Substitutions in a minibinder against a carboxymuconolactone decarboxylase family protein

The target is a carboxymuconolactone decarboxylase family protein from Pseudomonadota, and the sequence used may represent one domain of it.

Target sequence: MSLIPVPTREEIPEASHAIYDQLKKTLGGRVPNMFSILSLSPNALDGVRHLQGSLAKTLNVRTRHLISLAVSQVNGCQYCLSAHTYTSGLSKMTPEEILLGRQGKAADPKEHAAAAFAKKLVELRGKVPAEDVIGLRSAGYTDAEIIEIISLCAQFLLTNFINNAIDPDVDFPAVDVELGATA

The site consists of several helices and their adjoining loops, and includes the target stretches K24 to F35 and A83 to K92. The binder has 63 residues and meets it with two helices and a C-terminal loop, or tail.

Starting design: DDDEEREALIEAIQEIFAYAGDYLEEQYEKTGNEDYEKMMDALLELMVDILSELGNEDYFSFV

Predicted complex (target, then binder):
């Protein structure tokens, strides 16, 4: 149950309307409950959307999905896992690939290195040993890409925090946080 | 030029799908008929497939 009521478009500040309307268009006519709540703060909405827009151009879509799933699983965010499972499916990831990503794993070794690093980075609150950073380089990531992986982890933590703290109603097909509960 | 035309086409497609999505959402709210919700899901999948054919494979951030 959402601790902040999900606002209508008329209940959010006018300063949020341009971003809100563009988001609705981009997402096929729907605004997720989290973004409706975020729209209560034009500045927070603007910051999140700019960060998401910038980082959407990094790595590749599969690797970004794997990072989102790994981070969201560590934080136990059902809303986030449900949304990221939905979007990973739209990108044609299989249920098996999605479940691996939630575990910080992937079949492709390079993708696996990113997913495993993302999981550990969040678990350790950024205090990973130097060998983990070197390991990303050995897997074929450039220094710029290593920064992008770290930045994506922080981006997903930001929305994980909103969703875990506010507990908005899940408006995606619900996914159980417990990994042993398959559909 | 070609990028501008492609981006304009992507925006037009998104506007068309957003319009249809709004209609389906309104019908779902009025009737409670789950067929409208299924149609909204199918509509979104179709839009994503079309945009992917136009080279728009950017991540859709729903959260």
């Amino acid at each position: 149950m959402s601790l902040i009521p999900v606002p209508t478009r008329e209940e959010i500040p006018e300063a949020s309307h341009a971003i809100y309307d563009q988001l609705k268009k981009t997402l096929g006519g729907r605004v997720p409950n989290m973004f409706s709540i975020l729209s209560l703060s034009p500045n927070a909405l603007d910051g999140v959307r700019h960060l998401q827009g910038s980082l959407a151009k990094t790595l590749n879509v599969r690797t970004r999905h794997l990072i989102s799933l790994a981070v969201s699983q560590v934080n136990g965010c059902q809303y986030c896992l449900s949304a990221h499972t939905y979007t990973s499916g739209l990108s044609k990831m299989t249920p098996e690939e999605i479940l691996l990503g939630r575990q910080g794993k992937a079949a492709d070794p390079k993708e696996h290195a990113a997913a495993a690093f993302a999981k550990k980075l969040v678990e350790l609150r950024g205090k990973v040993p130097a060998e983990d950073v070197i390991g990303l380089r050995s897997a074929g990531y450039t220094d710029a890409e290593i920064i992008e992986i770290i930045s994506l982890c922080a981006q997903f933590l930001l929305t994980n925090f909103i969703n875990n703290a506010i507990d908005p109603d899940v408006d995606f097909p619900a996914v159980d946080v417990e990994l042993g509960a398959t559909a | 030029d070609d990028d501008e035309e492609r981006e304009a086409l992507i925006e037009a497609i998104q506007e068309i799908f957003a319009y249809a999505g709004d209609y389906l959402e309104e019908q779902y709210e009025k009737t409670g008929n789950e067929d409208y919700e299924k149609m909204m899901d199918a509509l979104l999948e179709l839009m994503v497939d079309i945009l992917s054919e136009l080279g728009n494979e950017d991540y859709f951030s729903f959260v």

None of these binders has been made or assayed, so every structure and binding outcome is a prediction. Each trial is compared with the working design, the best found up to that point. Substitutions are always in the binder, and the partners they contact belong to the target.

1. D41N with V48Y, both in helix 2, is predicted to be tolerated, without improving on the working design. The salt bridge from position 41 to target R30 becomes a hydrogen bond, and tyrosine rests against target L90 as valine did. Binder L44 loses its contact with L90. The charge at position 41 appears dispensable, but neither substitution is kept.

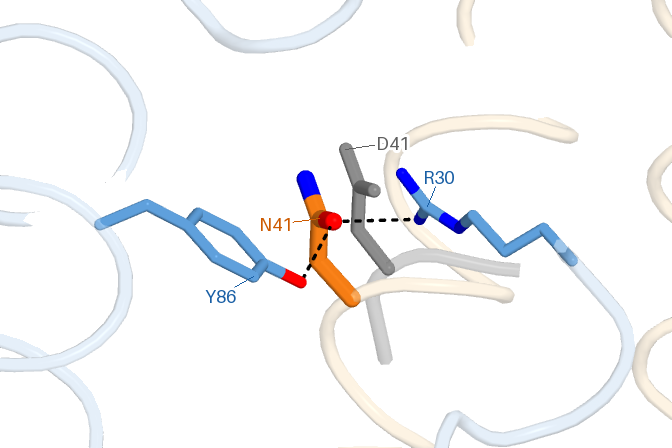
D41N near target R30 and Y86, with the old side chain in gray, the new one in orange and target residues in blue. Each close-up shows one of several predicted models, with close polar atoms joined by dashes; the discussion ignores those that don't recur across predictions.

2. F17I in helix 1 and M47N in helix 2 are together predicted to be damaging, and are discarded. Binder M47 lay against target G28, which F17 only grazed. The variant cannot be placed reliably on the target, so its contacts are unknown. Asparagine may be too polar for this surface, or the phenylalanine may support the binder's own fold.

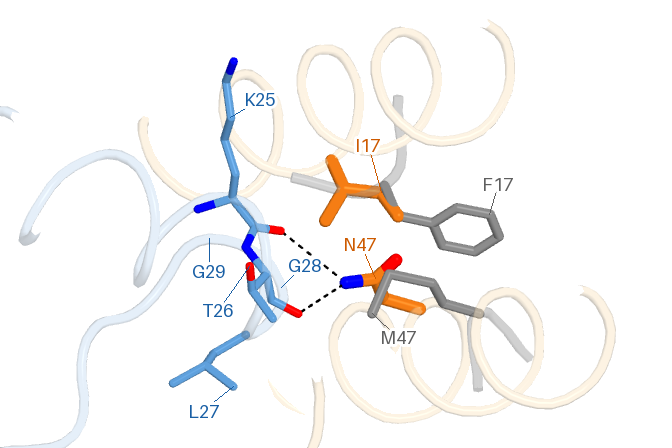
M47N and F17I beside target K25, T26, L27, G28 and G29.

3. The helix 2 substitutions M40F, D41M and L51K are predicted to be advantageous and enter the working design. Where methionine reached only target R30, F40 covers G28, G29 and R30, plausibly because glycines leave room for a ring to lie close to the backbone. M41 gives up the R30 salt bridge to pack against target Y86, while binder E37 now pairs with R30. K51 donates a hydrogen bond to the backbone of target T26, where leucine had no stable partner. The benefit cannot be assigned to any one of the three.

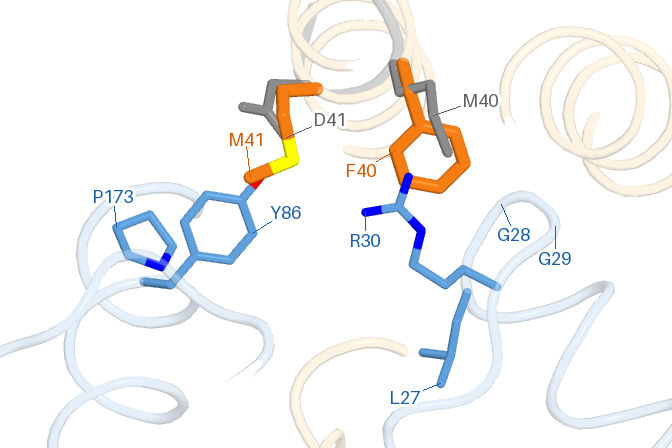
M40F and D41M with target L27 to R30, Y86 and P173.

4. Combining Q14L and A18S in helix 1 with F62A in the tail is predicted to be severely damaging. Binder Q14 lightly touched target Q22, K25 and T26, A18 lay against K25, and F62 contacted L27, T87 and F172. No dependable binding arrangement emerges afterward. Removing the ring may cost the tail an anchor in this particular design, although the helix substitutions could also be responsible. All three are dropped.

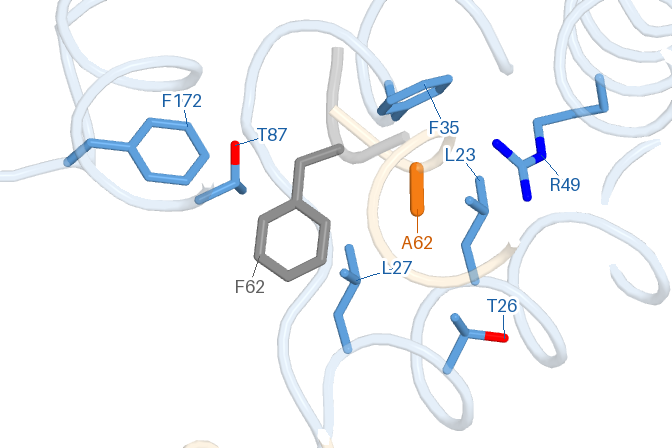
F62A among target residues including L27, T87 and F172.

5. L44F in helix 2, paired with F60A in the tail, is predicted to be advantageous, and both are retained. Leucine touched only target Y86, whereas F44 spans L27, Y86 and L90, a hydrophobic surface suited to an aromatic ring. Position 60 withdraws from target T87, L90 and S91 and now only brushes V61 and H65. Meanwhile, binder E45 and Y59 gain hydrogen bonds to target Y86 and S91, respectively, and binder M47 reaches L27. The smaller alanine may allow its neighbours to settle more favorably.

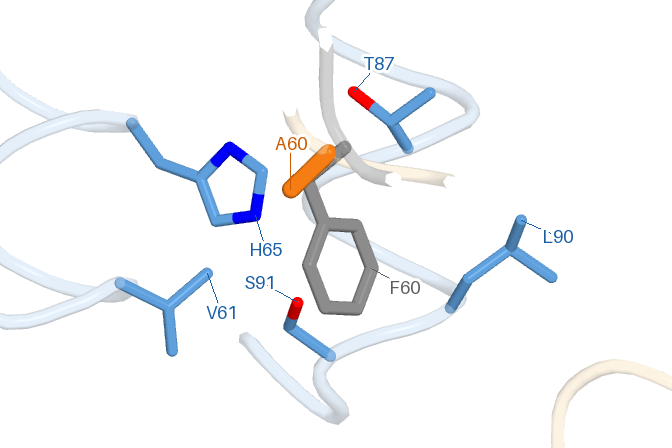
F60A facing target V61, H65, T87, L90 and S91.

6. The prediction for E11D in helix 1, with D58Y and Y59F in the tail, is damaging, leaving the working design unchanged. D11 preserves a salt bridge to target K25, and position 58 moves from target T26 to A56 and K57. Without its hydroxyl, residue 59 cannot hydrogen-bond to target S91, and it also loses its packing against L90. That loss is a plausible cause, though it is not tested alone.

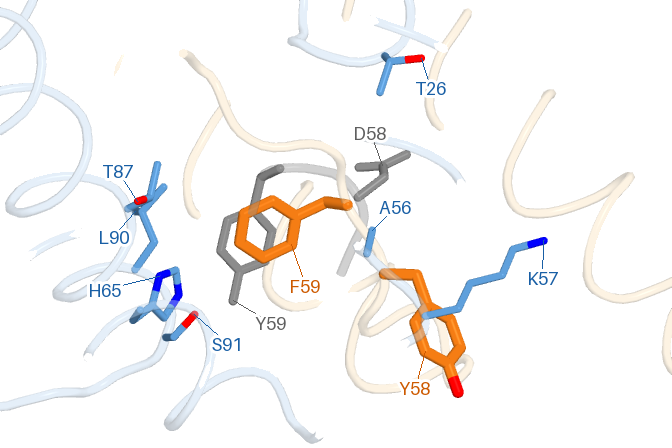
Y59F and D58Y with target residues including T26, A56, K57, L90 and S91.

7. E25D in helix 1 and S61L in the tail are predicted to be advantageous and are carried forward. The shorter D25 keeps the salt bridge to target R30 but no longer packs against it. Position 61 exchanges a backbone hydrogen bond with target R49 for nonpolar contact with L27, and binder V63 gains contact with target F35. A better seated tail may account for the gain.

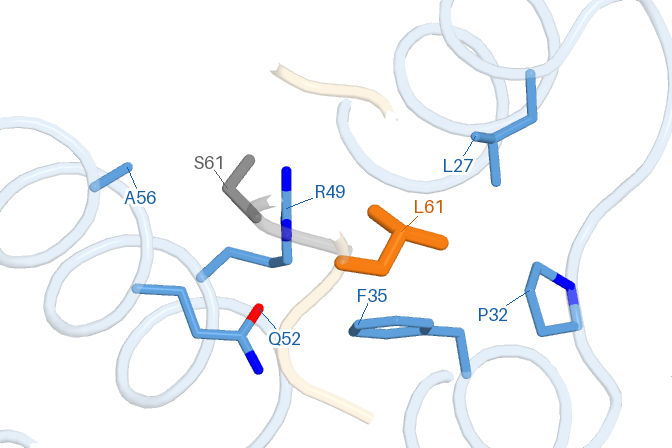
S61L near target L27, P32, F35, R49, Q52 and A56.

8. A18S and E29R in helix 1, together with the terminal V63I, are predicted to be advantageous and join the working design. S18 adds target G28 to its contact with K25, while position 29 has no stable partner before or after. I63 keeps valine's contacts with target M34, F35, Y79 and A83 and extends to P32 and F172, suggesting that the extra carbon fills this hydrophobic pocket more fully. Its backbone hydrogen bonds shift from target T159 and N163 to H84 and T159. The result also shows that A18S, present in trial 4, is not invariably harmful.

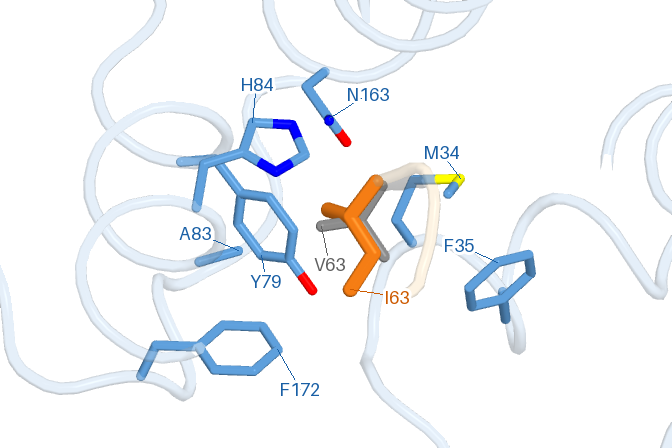
V63I surrounded by target M34, F35, Y79, A83, H84, N163 and F172.

9. Reverting helix 1 with D25E while introducing E57D in the tail is predicted to be damaging. E25 regains packing against target R30 and keeps the salt bridge, and D57 adds a salt bridge to target R64 while still touching V61. These apparent gains do not explain the outcome, and the pair is set aside.

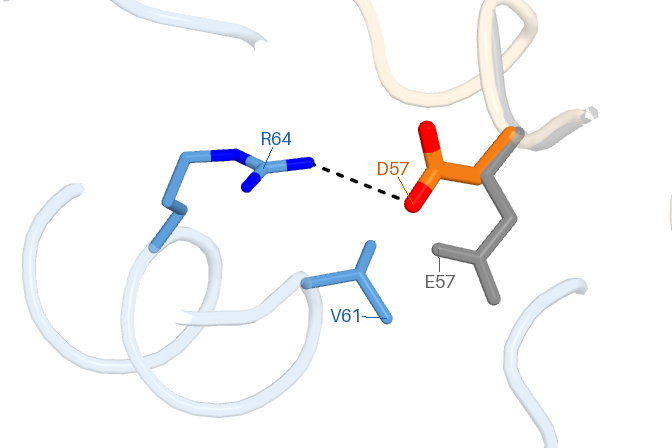
E57D beside target V61 and R64.

10. E15W in helix 1 with L61V in the tail is predicted to be damaging and is not adopted. Tryptophan still lies against target K25 but cannot form glutamate's salt bridge. Valine leaves target L27 and F35 for A56. Binder F62 also loses target Q52 and L55, and binder F40 loses G29. The cost may come from the missing charge pair, from tail contacts lost without a polar interaction in return, or from both.

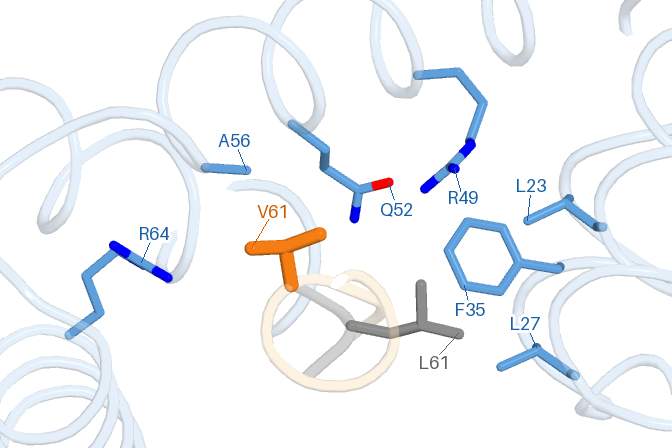
L61V with target residues including L27, F35 and A56.

11. For F44M in helix 2 and F62N in the tail, the predicted effect is damaging, and both phenylalanines stay. M44 touches target L27 and G28 but no longer Y86 or L90, and the hydrogen bond from binder E45 to Y86 disappears. N62 makes hydrogen bonds with target R49 and Q52 but relinquishes L55, L152, Q155 and F156. These polar contacts seem insufficient to offset the hydrophobic packing lost at the two positions.

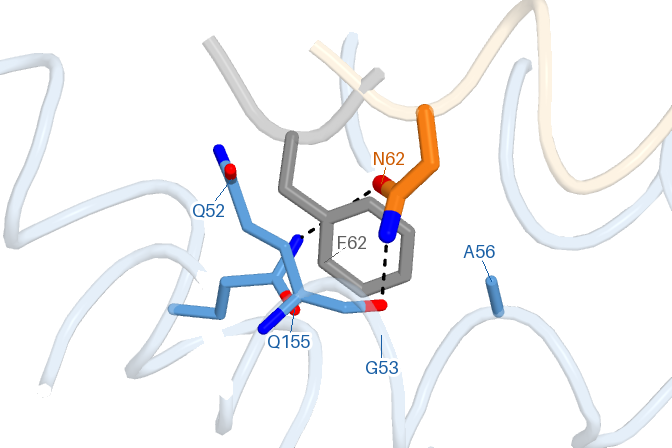
F62N near target Q52, G53, A56 and Q155, with the old binder superimposed on the new pose.

12. Three tail substitutions, Y59W, F62A and I63V, are predicted to be tolerated, but offer no clear gain and are not kept. W59 loses the hydrogen bond to target S91 yet packs against T87, L90 and S91. A62 retains a backbone hydrogen bond to target Q52 and contact with Q155 and F156. V63 touches the same pocket residues as isoleucine, though without the backbone hydrogen bonds. Binder M41 and E45 gain packing against target P173 and Y86, respectively, which may compensate. In this setting, neither the ring at 62 nor the hydroxyl at 59 is indispensable.

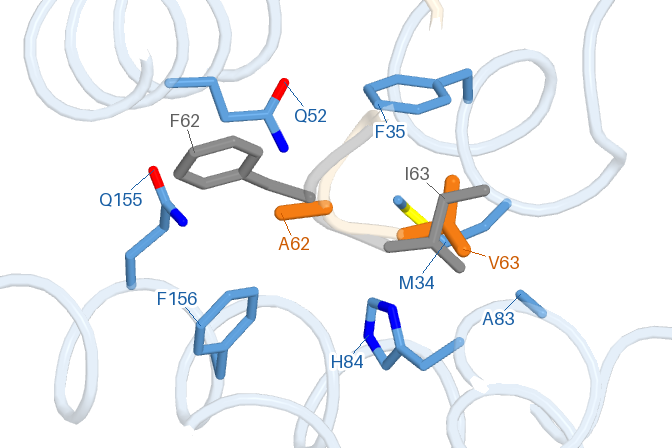
I63V and F62A with target M34, F35, Q52, A83, H84, Q155 and F156.

13. D22S in helix 1, E37N in helix 2 and L61D in the tail are predicted to be advantageous and become part of the working design. S22 gives up a salt bridge to target K24, and N37 replaces one to R30 with a hydrogen bond. D61 leaves target L27 and F35, lies against A56 and pairs with R64. Binder F62 moves from target Q52 onto L27, and binder M41 reaches P173. Valine also moved to A56 in trial 10, so aspartate's ability to pair with R64 may be the difference, although the accompanying substitutions differ too.

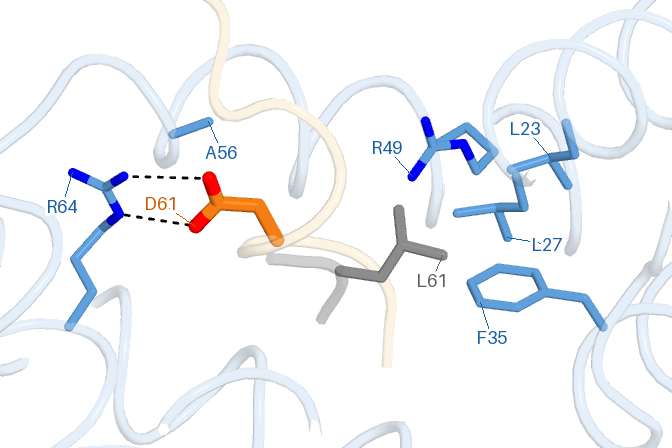
L61D near target residues including L27, F35, A56 and R64.

14. F17K in helix 1 combined with F62Q in the tail is predicted to be strongly damaging and is rejected. Q62 trades packing against target L27 for a hydrogen bond to R49. Binder S18, V48 and K51 lose their contacts with target G28, L90 and T26, respectively. Position 17 only skims G28 in either form, so any harm from lysine is probably indirect, perhaps through the packing of the binder's helices.

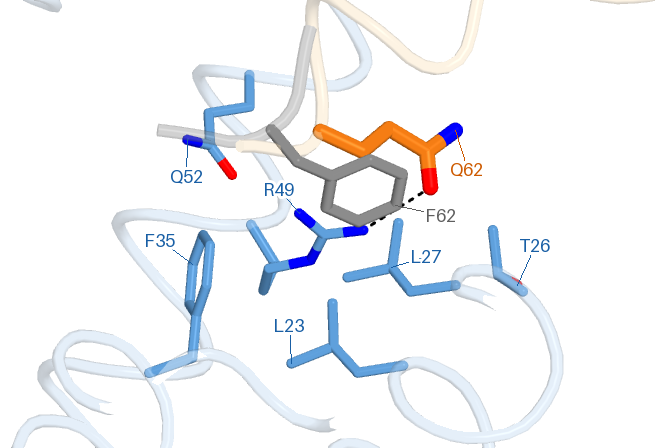
F62Q with target L23, T26, L27, F35, R49 and Q52.

15. G21K in helix 1, F44I in helix 2 and E57R in the tail are predicted to be severely damaging, so the working design stands. Binder G21 lay just within reach of target G28 and G29, F44 spanned L27, Y86 and L90, and E57 grazed V61. The variant's position on the target is too uncertain to interpret. Lysine could crowd the glycine loop, isoleucine could fall short of the ring's reach, and arginine could be repelled by target R64.

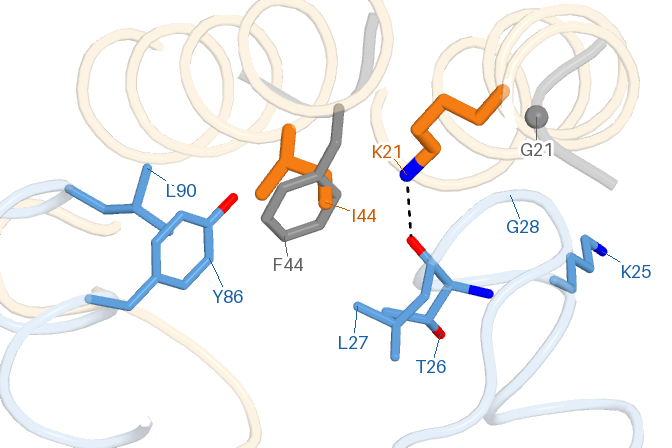
F44I and G21K near target K25 to G28, Y86 and L90.

The best design overall comes from trial 13 and accumulates the substitutions of trials 3, 5, 7, 8 and 13. It is predicted to be far better than the starting design, with a confidently modelled interface.

Final design: DDDEEREALIEAIQEIFSYAGSYLDEQYRKTGNEDYNKMFMALFELMVDIKSELGNEDYADFI

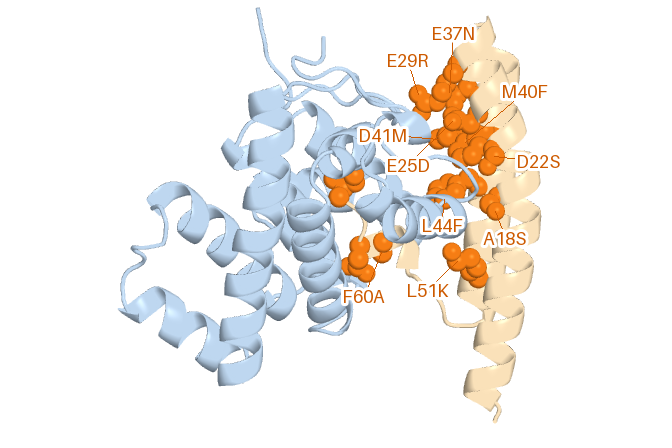
The final complex, with the target in pale blue, the binder in pale orange and side chains that differ from the start as orange spheres.

The predictions favor a hydrophobic face on helix 2, with phenylalanine at binder position 40 over target G28 to R30, phenylalanine at 44 across L27, Y86 and L90, and methionines at 41 and 47 alongside. Around it they favor acids at binder 11 and 15 for target K25, aspartate at 25 for R30, and lysine at 51 for the T26 backbone. In the tail, they favor an aromatic residue that contacts target L90 and S91 at 59, alanine at 60, aspartate at 61 facing R64, and isoleucine or valine at 63 in the pocket around F35, A83 and F172.

Because substitutions were always combined, the cautions are provisional. The predictions argue against replacing binder F17, giving up the ring at 44, or placing polar amides at 47 or 62. They also suggest that an added salt bridge is not enough to make a design better against this target.